The target is a fatty acyl-CoA reductase from Reduviidae, or possibly one domain of it: MSVREWYKGKNVLLSGGTGFMGKVLVEKLLRSCTDIGTIFIICRSKRGVNPSQRIADFAKLPLFAPLLKQNPKALQKLIAIEGDITEEDLGLKPEVKQKLQQNVNIIFHVAASLKLEAGLKEAVDFNLKGTKRMLELALGIKNLEGVQHKTTVTSGGDSGHHLQQKIPYKLWLDSAPFYRYF

The starting design is a minibinder of 69 residues: SREEELKRFLSKRGFTVLASDGLFAILRDKKGNYYFADVEDLPNFSEIKFKKFEGWKILIDNGTLYIFR

Folding the sequences together gives this model.
């Protein structure tokens, strides 16, 4: 089964999707997995711009221009979810949380960026709580098929490395594509 | 550190710690079951609540966490 076939009809929840790395991931998913389902992007309002407008503004970015030339409706698969990954239940209303837990198949948790206005301690707390809150949501997702998170933690040496061959999406979505844009 | 104390506590109780950061841990028991342990703001590790990943496999590879069936 190809990576493209594996993603067919799969719904994604993405944190950090408005960051540079997250935008690259969104573009790659939409370009390489054209039959992917909905990509839910959880983010906060920023400088008075609500999440839906922040996602709509992707259409203005050079990163998405080649994709949109070939598939003008590609960004219609993106749905903005207003939330805060450091808050209990991701700051989601109960009905939104339930919708995600019923419909999401795949989570990409992209590490939160360090904000210039925040101190180092606050940035560290943001990253740690965000990871915990996303995993807490994942525990309640009915049809979860995968979570991918670049973690700063751990010796996973006995964590079933023999299973790497069973994760085809790893070959498409590892951290290597992110390095091309740094 | 609190994280190292947590790892020692869980290892003594037969868990392999796959990932931790002082707020939570992802664990495997000797039977191959996977758990999420919430340790945020706990004064005593004996009070840890465990949630089982029913029917999941967990892989950590090169700093990336994967959870799958």
């Amino acid at each position: 089964m190809s990576v493209r076939e594996w993603y067919k009809g799969k719904n994604v929840l993405l944190s950090g999707g408005t960051g540079f790395m997250g935008k690259v991931l969104v573009e790659k998913l939409l370009r390489s997995c054209t039959d992917i389902g909905t990509i839910f992007i959880i983010c906060r309002s920023k400088r008075g711009v609500n999440p839906s407008q922040r996602i709509a503004d992707f259409a203005k970015l050079p990163l998405f221009a080649p994709l949109l030339k070939q598939n003008p409706k590609a960004l219609q698969k993106l749905i903005a979810i207003e939330g805060d990954i450091t808050e209990e239940d991701l700051g989601l209303k109960p009905e939104v949380k339930q919708k995600l837990q019923q419909n999401v198949n795949i989570i990409f948790h992209v590490a939160a960026s360090l904000k210039l206005e925040a101190g180092l301690k606050e940035a560290v707390d943001f990253n740690l709580k965000g990871t915990k809150r996303m995993l807490e949501l994942a525990l309640g997702i009915k049809n979860l098929e995968g979570v991918q998170h670049k973690t700063t933690v751990t010796s996973g040496g006995d964590s079933g490395h023999h299973l790497q061959q069973k994760i085809p999406y790893k070959l498409w979505l590892d951290s290597a594509p992110f390095y091309r844009y740094f | 550190s609190r994280e190292e104390e947590l790892k020692r506590f869980l290892s003594k109780r037969g868990f392999t710690v796959l990932a931790s950061d002082g707020l939570f841990a992802i664990l495997r028991d000797k039977k191959g079951n996977y758990y999420f342990a919430d340790v945020e703001d706990l004064p005593n590790f004996s009070e840890i609540k465990f949630k089982k990943f029913e029917g999941w496999k967990i892989l950590i590879d090169n700093g990336t966490l994967y959870i799958f069936r």

The site has two main parts. A target helix presents Leu128, Leu135 and Leu139 among charged residues such as Asp125, Lys129, Lys132 and Glu136. Beside it, a target strand runs from Gly146 to Lys150 and pairs with the binder's sixth strand.

All structures and outcomes here are computer predictions, untested by experiment. Each step alters the current lead, the best binder so far, and is compared with it.

What does p.Ile67Met do in the sixth strand? It is predicted to be tolerated, and the lead stays as it is. Like isoleucine, methionine lies against target Val147 and keeps the backbone hydrogen bond to it, as expected of a bond that needs no side chain. A new backbone hydrogen bond to target Tyr169 brings no evident gain.

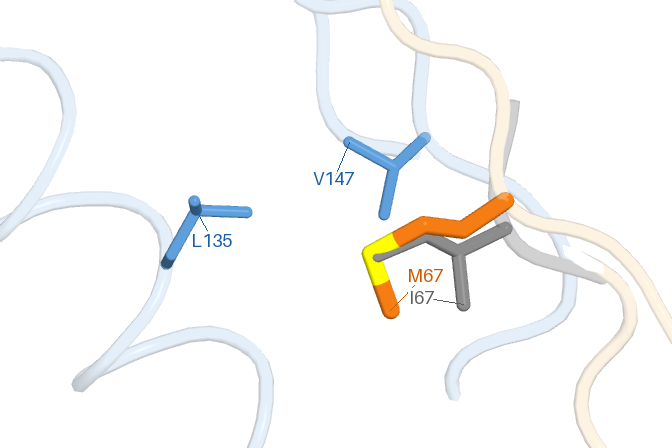
Position 67 in p.Ile67Met near target Leu135 and Val147, with the old side chain gray, the new one orange and target residues blue. Throughout, dashed lines are the polar contacts of just the one model drawn; the description keeps to bonds found in a majority of the models.

How does the loop change p.Glu40Trp fare? It scores below the lead. Glu40 forms salt bridges with target Lys132 and Arg133, and the variant cannot be placed reliably on the target. A bulky, neutral ring is probably a poor substitute for an acid beside these positive charges.

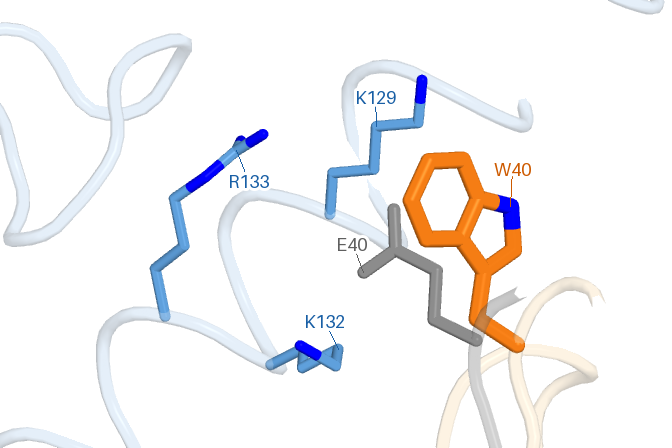
The change p.Glu40Trp beside target Lys129, Lys132 and Arg133.

What about p.Asp38Asn, in the third strand? This is predicted to be damaging. Asp38 pairs with target Lys132 but also lies near the like-charged target Glu136. Asparagine keeps the shape without the charge, and the binding mode becomes uncertain, suggesting that the attraction outweighs the repulsion.

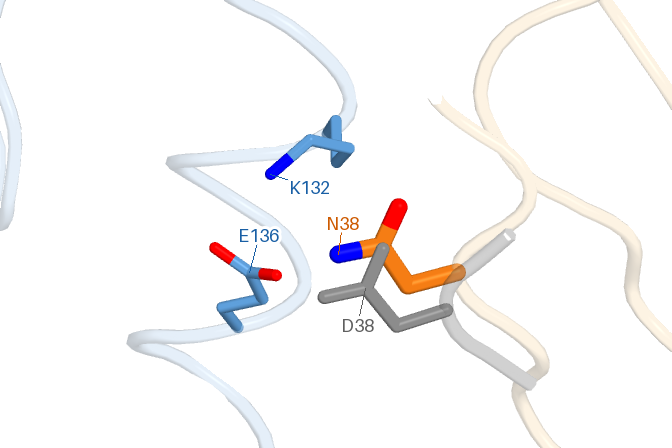
The change p.Asp38Asn with target Lys132 and Glu136.

What follows from p.Glu40Ser + p.Lys51Met? The variant is expected to be a weaker binder, and its placement is unclear. Serine cannot make the salt bridges of Glu40, while methionine removes the charge from a fourth-strand residue resting on target Leu139. Either change could be responsible.

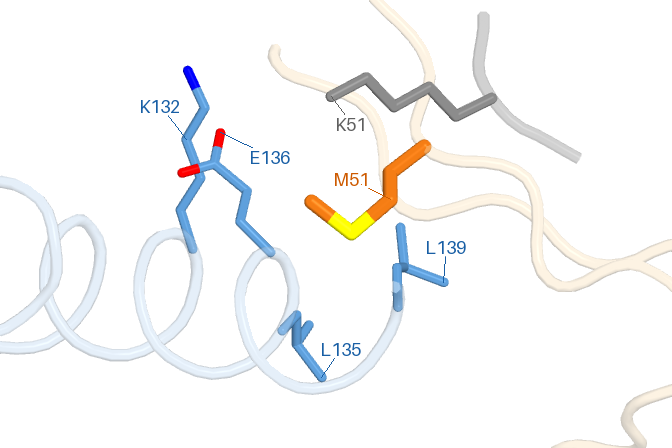
The change p.Lys51Met near target Leu135, Glu136 and Leu139.

How does p.Phe36Asp, in the third strand, compare? It scores below the lead, with no dependable model of the complex. Phe36 covers Leu135, Glu136 and Leu139 on the target helix. Aspartate likely fails to cover the leucines, and it brings a negative charge close to that glutamate.

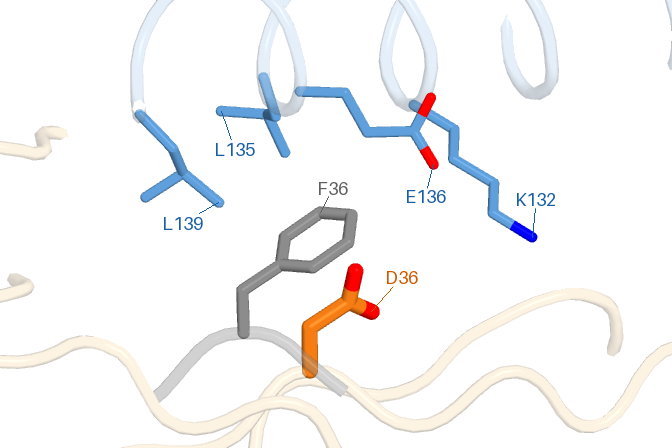
The change p.Phe36Asp facing target Leu135, Glu136 and Leu139.

What happens with p.Phe36Val + p.Leu59Thr + p.Arg69Trp? The set is predicted to be damaging and leaves the pose in doubt. Valine offers the helix less surface than Phe36, threonine shortens a fifth-strand residue that touches target Ser159 and Ile167, and tryptophan replaces a terminal arginine that only grazes target Leu144 and its neighbors. Their effects cannot be separated.

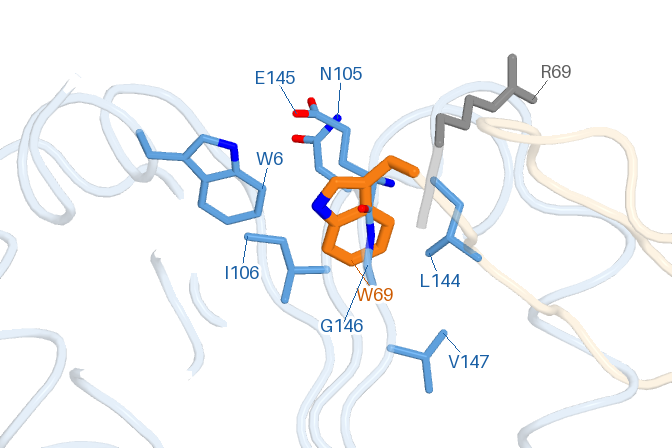
The change p.Arg69Trp near target Leu144, Glu145, Gly146 and Val147.

What does the loop change p.Trp56Phe bring? It is predicted to be advantageous and becomes part of the current lead. Tryptophan touches target Leu144 and Glu145, whereas phenylalanine keeps only Leu144, and binder Lys57 loses touch with target Leu163. The smaller ring may sit more easily against the leucine, but the contacts alone do not explain the gain.

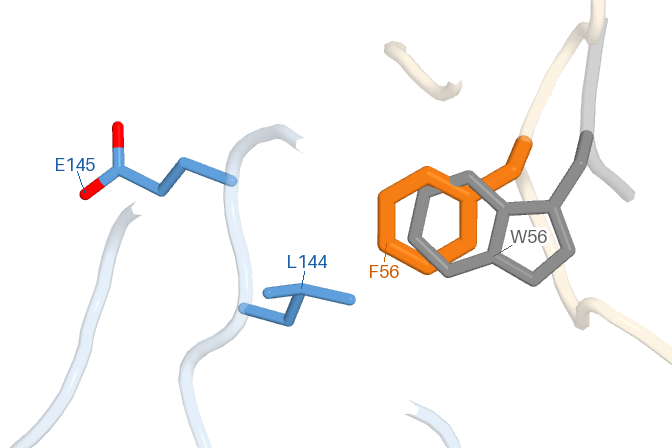
The change p.Trp56Phe beside target Leu144 and Glu145.

Where does p.Lys51Arg + p.Asn62Asp leave the design? It scores about level with the lead and is not kept. Arginine rests on target Leu139 as lysine does. In a loop, Asp62 makes a backbone hydrogen bond to target Lys150, where Asn62 has no lasting contact in this lead, while binder Asp38 fits less closely against target Lys132.

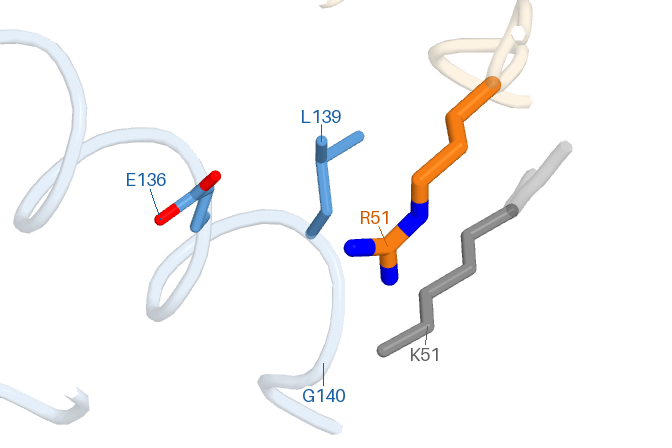
The change p.Lys51Arg near target Glu136, Leu139 and Gly140.

What is the effect of p.Leu23Lys + p.Asp38Gly + p.Lys52Asp? A much weaker binder is expected, with no clear position on the target. Loop residue Leu23 lies against target Leu128 and Lys129, where another lysine could be repelled. Glycine removes the salt bridge from Asp38 to target Lys132, and Lys52 only brushes target Leu139. The first two changes are plausible causes, though neither is isolated.

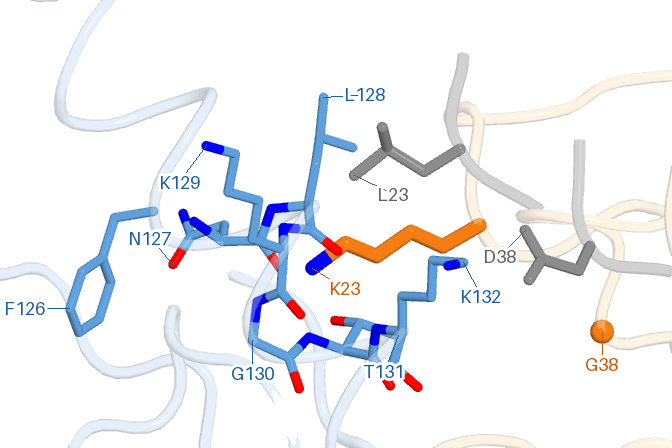
The changes p.Leu23Lys + p.Asp38Gly near target Leu128, Lys129 and Lys132.

And p.Lys51Arg by itself? It scores above the lead and is carried forward. Both side chains touch target Leu139, so the contacts offer no explanation, although arginine's broad, flat tip may cover the leucine better. Since the earlier pairing brought no gain, p.Asn62Asp may have offset the benefit.

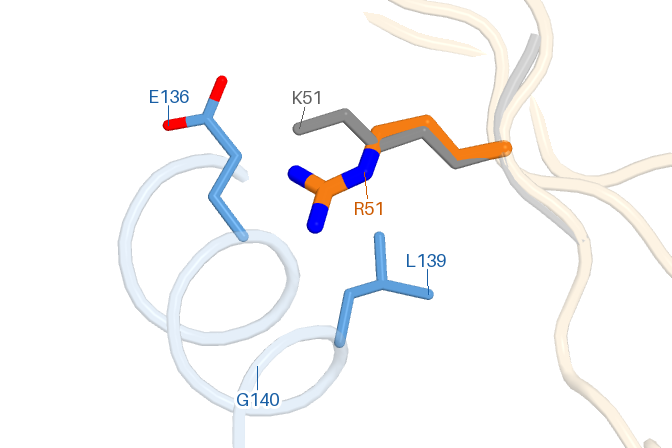
The change p.Lys51Arg with target Glu136, Leu139 and Gly140.

How does p.Gly63Tyr + p.Tyr66Ile turn out? It is predicted to be severely damaging, and no trustworthy pose emerges. Gly63, in the loop before the sixth strand, bonds backbone to backbone with target Thr151, and a large side chain might crowd that approach. Isoleucine also replaces a ring lying against target Gln148 and Ile167, so the cause stays open.

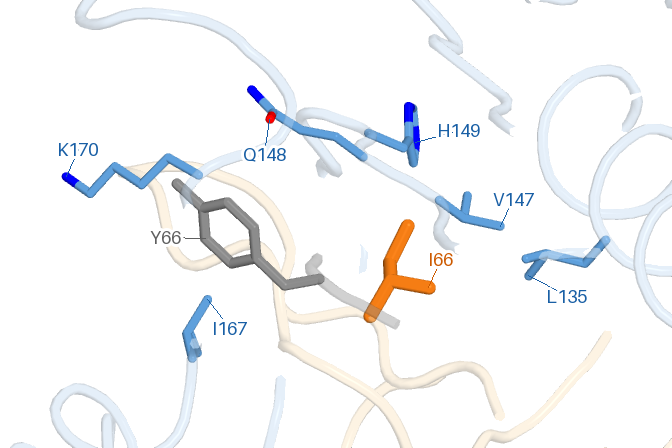
The change p.Tyr66Ile near target Gln148, His149 and Ile167.

What comes of p.Phe36His + p.Gly63Tyr + p.Ile67His? The variant scores far below the lead, and its placement is unresolved. Polar histidines replace the hydrophobic groups that meet target Leu135, Leu139 and Val147. Tyrosine at 63 again accompanies a large drop, which casts suspicion on it without proving it the cause.

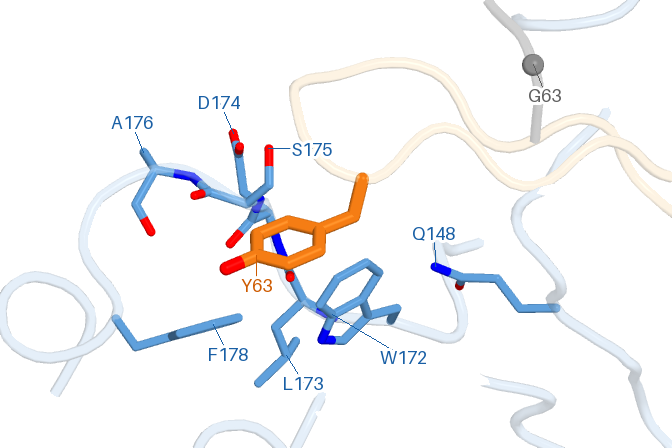
The change p.Gly63Tyr near target Gln148, Trp172 and Phe178.

What difference does p.Phe24Trp make in the second strand? It is predicted to be tolerated but is not adopted. Either ring sits against target Thr131, Lys132 and Leu135, so there seems to be room for a larger aromatic group. Binder Asp61 gains a salt bridge to target Lys170, with no net benefit.

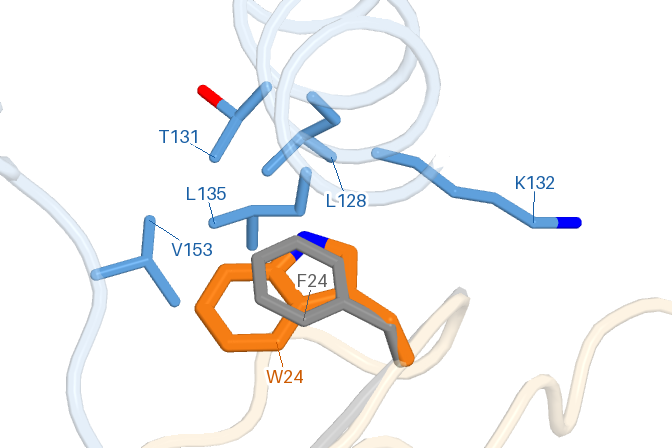
The change p.Phe24Trp against target Thr131, Lys132 and Leu135.

How does the design respond to p.Arg51Leu + p.Arg69His? It is expected to be a far weaker binder, and the modelled complex is unreliable. Arg51 covers target Leu139, and in this lead Arg69 donates a hydrogen bond to the backbone of target Leu144. The shorter replacements may fall short of either partner.

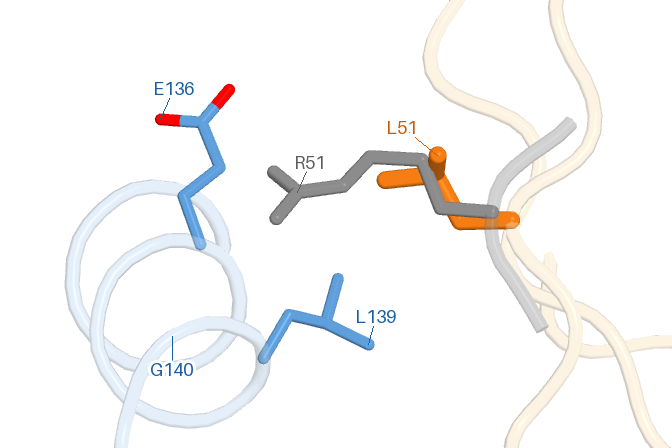
The change p.Arg51Leu near target Glu136, Leu139 and Gly140.

What about p.Ala19Gly + p.Arg51Tyr? The pair scores much like the lead, which is retained. In the first strand, glycine trades alanine's contact with target Val153 for a glancing approach to that loop, and binder Asp38 sits less snugly on target Lys132. Tyrosine still reaches target Leu139, suggesting that position 51 can work without a positive charge.

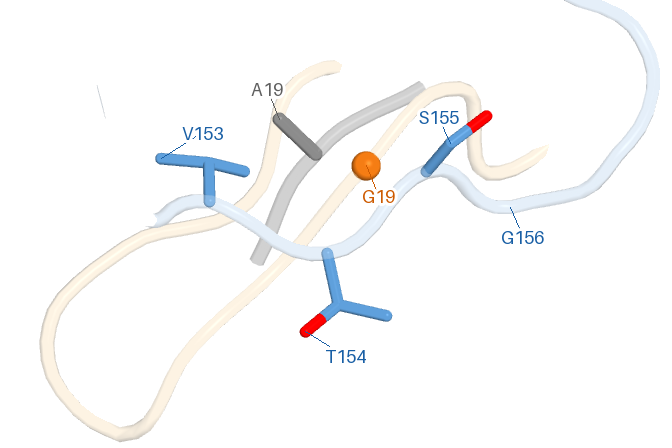
The change p.Ala19Gly beside the target stretch from Val153 to Gly156.

What does p.Gly22Lys + p.Tyr66Asn do? It is predicted to be advantageous, and both changes enter the lead. Loop residue Gly22 has no stable partner, while lysine lightly touches target Asp125 and Leu128, bringing a positive charge near an acid. Asn66 exchanges the ring's contacts with target Gln148 and Ile167 for a hydrogen bond to Gln148. Either change may supply the gain, which comes despite looser contact between binder Asp38 and target Lys132.

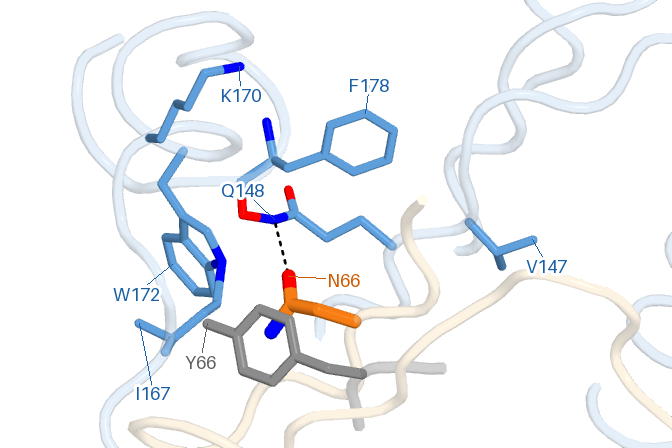
The change p.Tyr66Asn near target Val147, Gln148 and Ile167.

How does p.Leu23Arg fare in the same loop as Lys22? It scores far below the lead. Arginine gives up leucine's hold on target Leu128 and Lys129 and lies against target Lys132 instead. The binder shifts: its Glu40 gains contacts with target Lys132 and Arg133, but its Phe56 and Phe68 leave target Glu145 and Ile167, respectively. A positive charge among these lysines is probably unfavorable, consistent with the earlier variant containing Lys23.

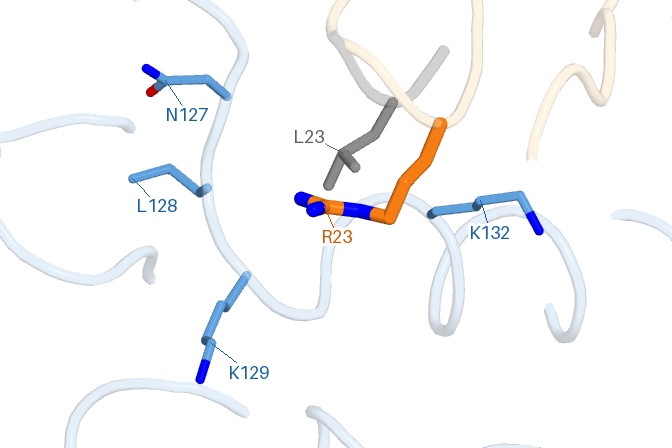
The change p.Leu23Arg near target Leu128, Lys129 and Lys132.

What results from p.Asp21Thr + p.Leu23Tyr + p.Asp61Glu? This variant is expected to be a stronger binder and becomes the lead. Tyrosine keeps leucine's contacts with target Leu128 and Lys129, and also reaches target Asp125 and hydrogen-bonds to it. Loop residue Thr21 touches target Leu128 as aspartate does, but without a charge, and position 61 in the fifth strand stays peripheral, near target Gln164. Tyrosine is an appealing explanation, but the pose shifts and no change is isolated.

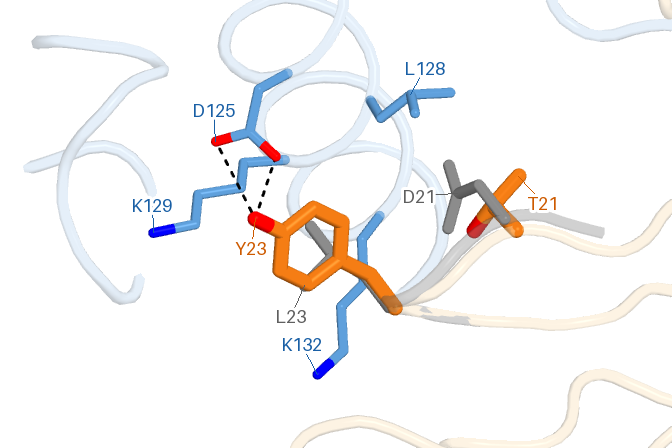
The changes p.Asp21Thr + p.Leu23Tyr near target Asp125, Leu128 and Lys129.

That lead is the best design overall. It scores far above the start, has a confidently predicted interface, and carries p.Asp21Thr + p.Gly22Lys + p.Leu23Tyr + p.Lys51Arg + p.Trp56Phe + p.Asp61Glu + p.Tyr66Asn.

Its sequence is: SREEELKRFLSKRGFTVLASTKYFAILRDKKGNYYFADVEDLPNFSEIKFRKFEGFKILIENGTLNIFR

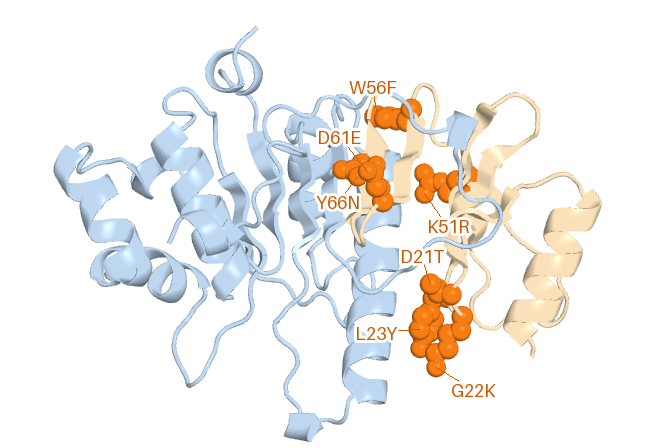
The final complex, with the target pale blue, the binder pale orange and side chains that differ from the start as orange spheres.

Along the target helix, the predictions favor a hydrophobic cover: phenylalanine at binder position 36 over Leu135 and Leu139, phenylalanine or tryptophan at 24, and a long or flat side chain at 51, preferably arginine. Acids at binder positions 38 and 40 suit target Lys132. Near target Asp125 and Leu128, the best design uses Thr21, Lys22 and Tyr23, with Lys22 forming a salt bridge to Asp125, though these arrive only in combinations.

Along the target strand, the predictions favor keeping the backbone pairing of binder Gly63, Leu65 and Ile67 with target Thr151, His149 and Val147. Methionine also serves at binder position 67, and asparagine at 66 supplies a hydrogen bond to target Gln148. Beside target Leu144, phenylalanine is preferred to tryptophan at binder position 56, and Arg69 bonds to the target backbone.

The predictions argue against an acid at binder position 36, a positive charge at 23 and loss of the acids at 38 or 40. Less certainly, because they appear only alongside other changes, they also discourage a bulky residue at 63 and replacement of Arg69.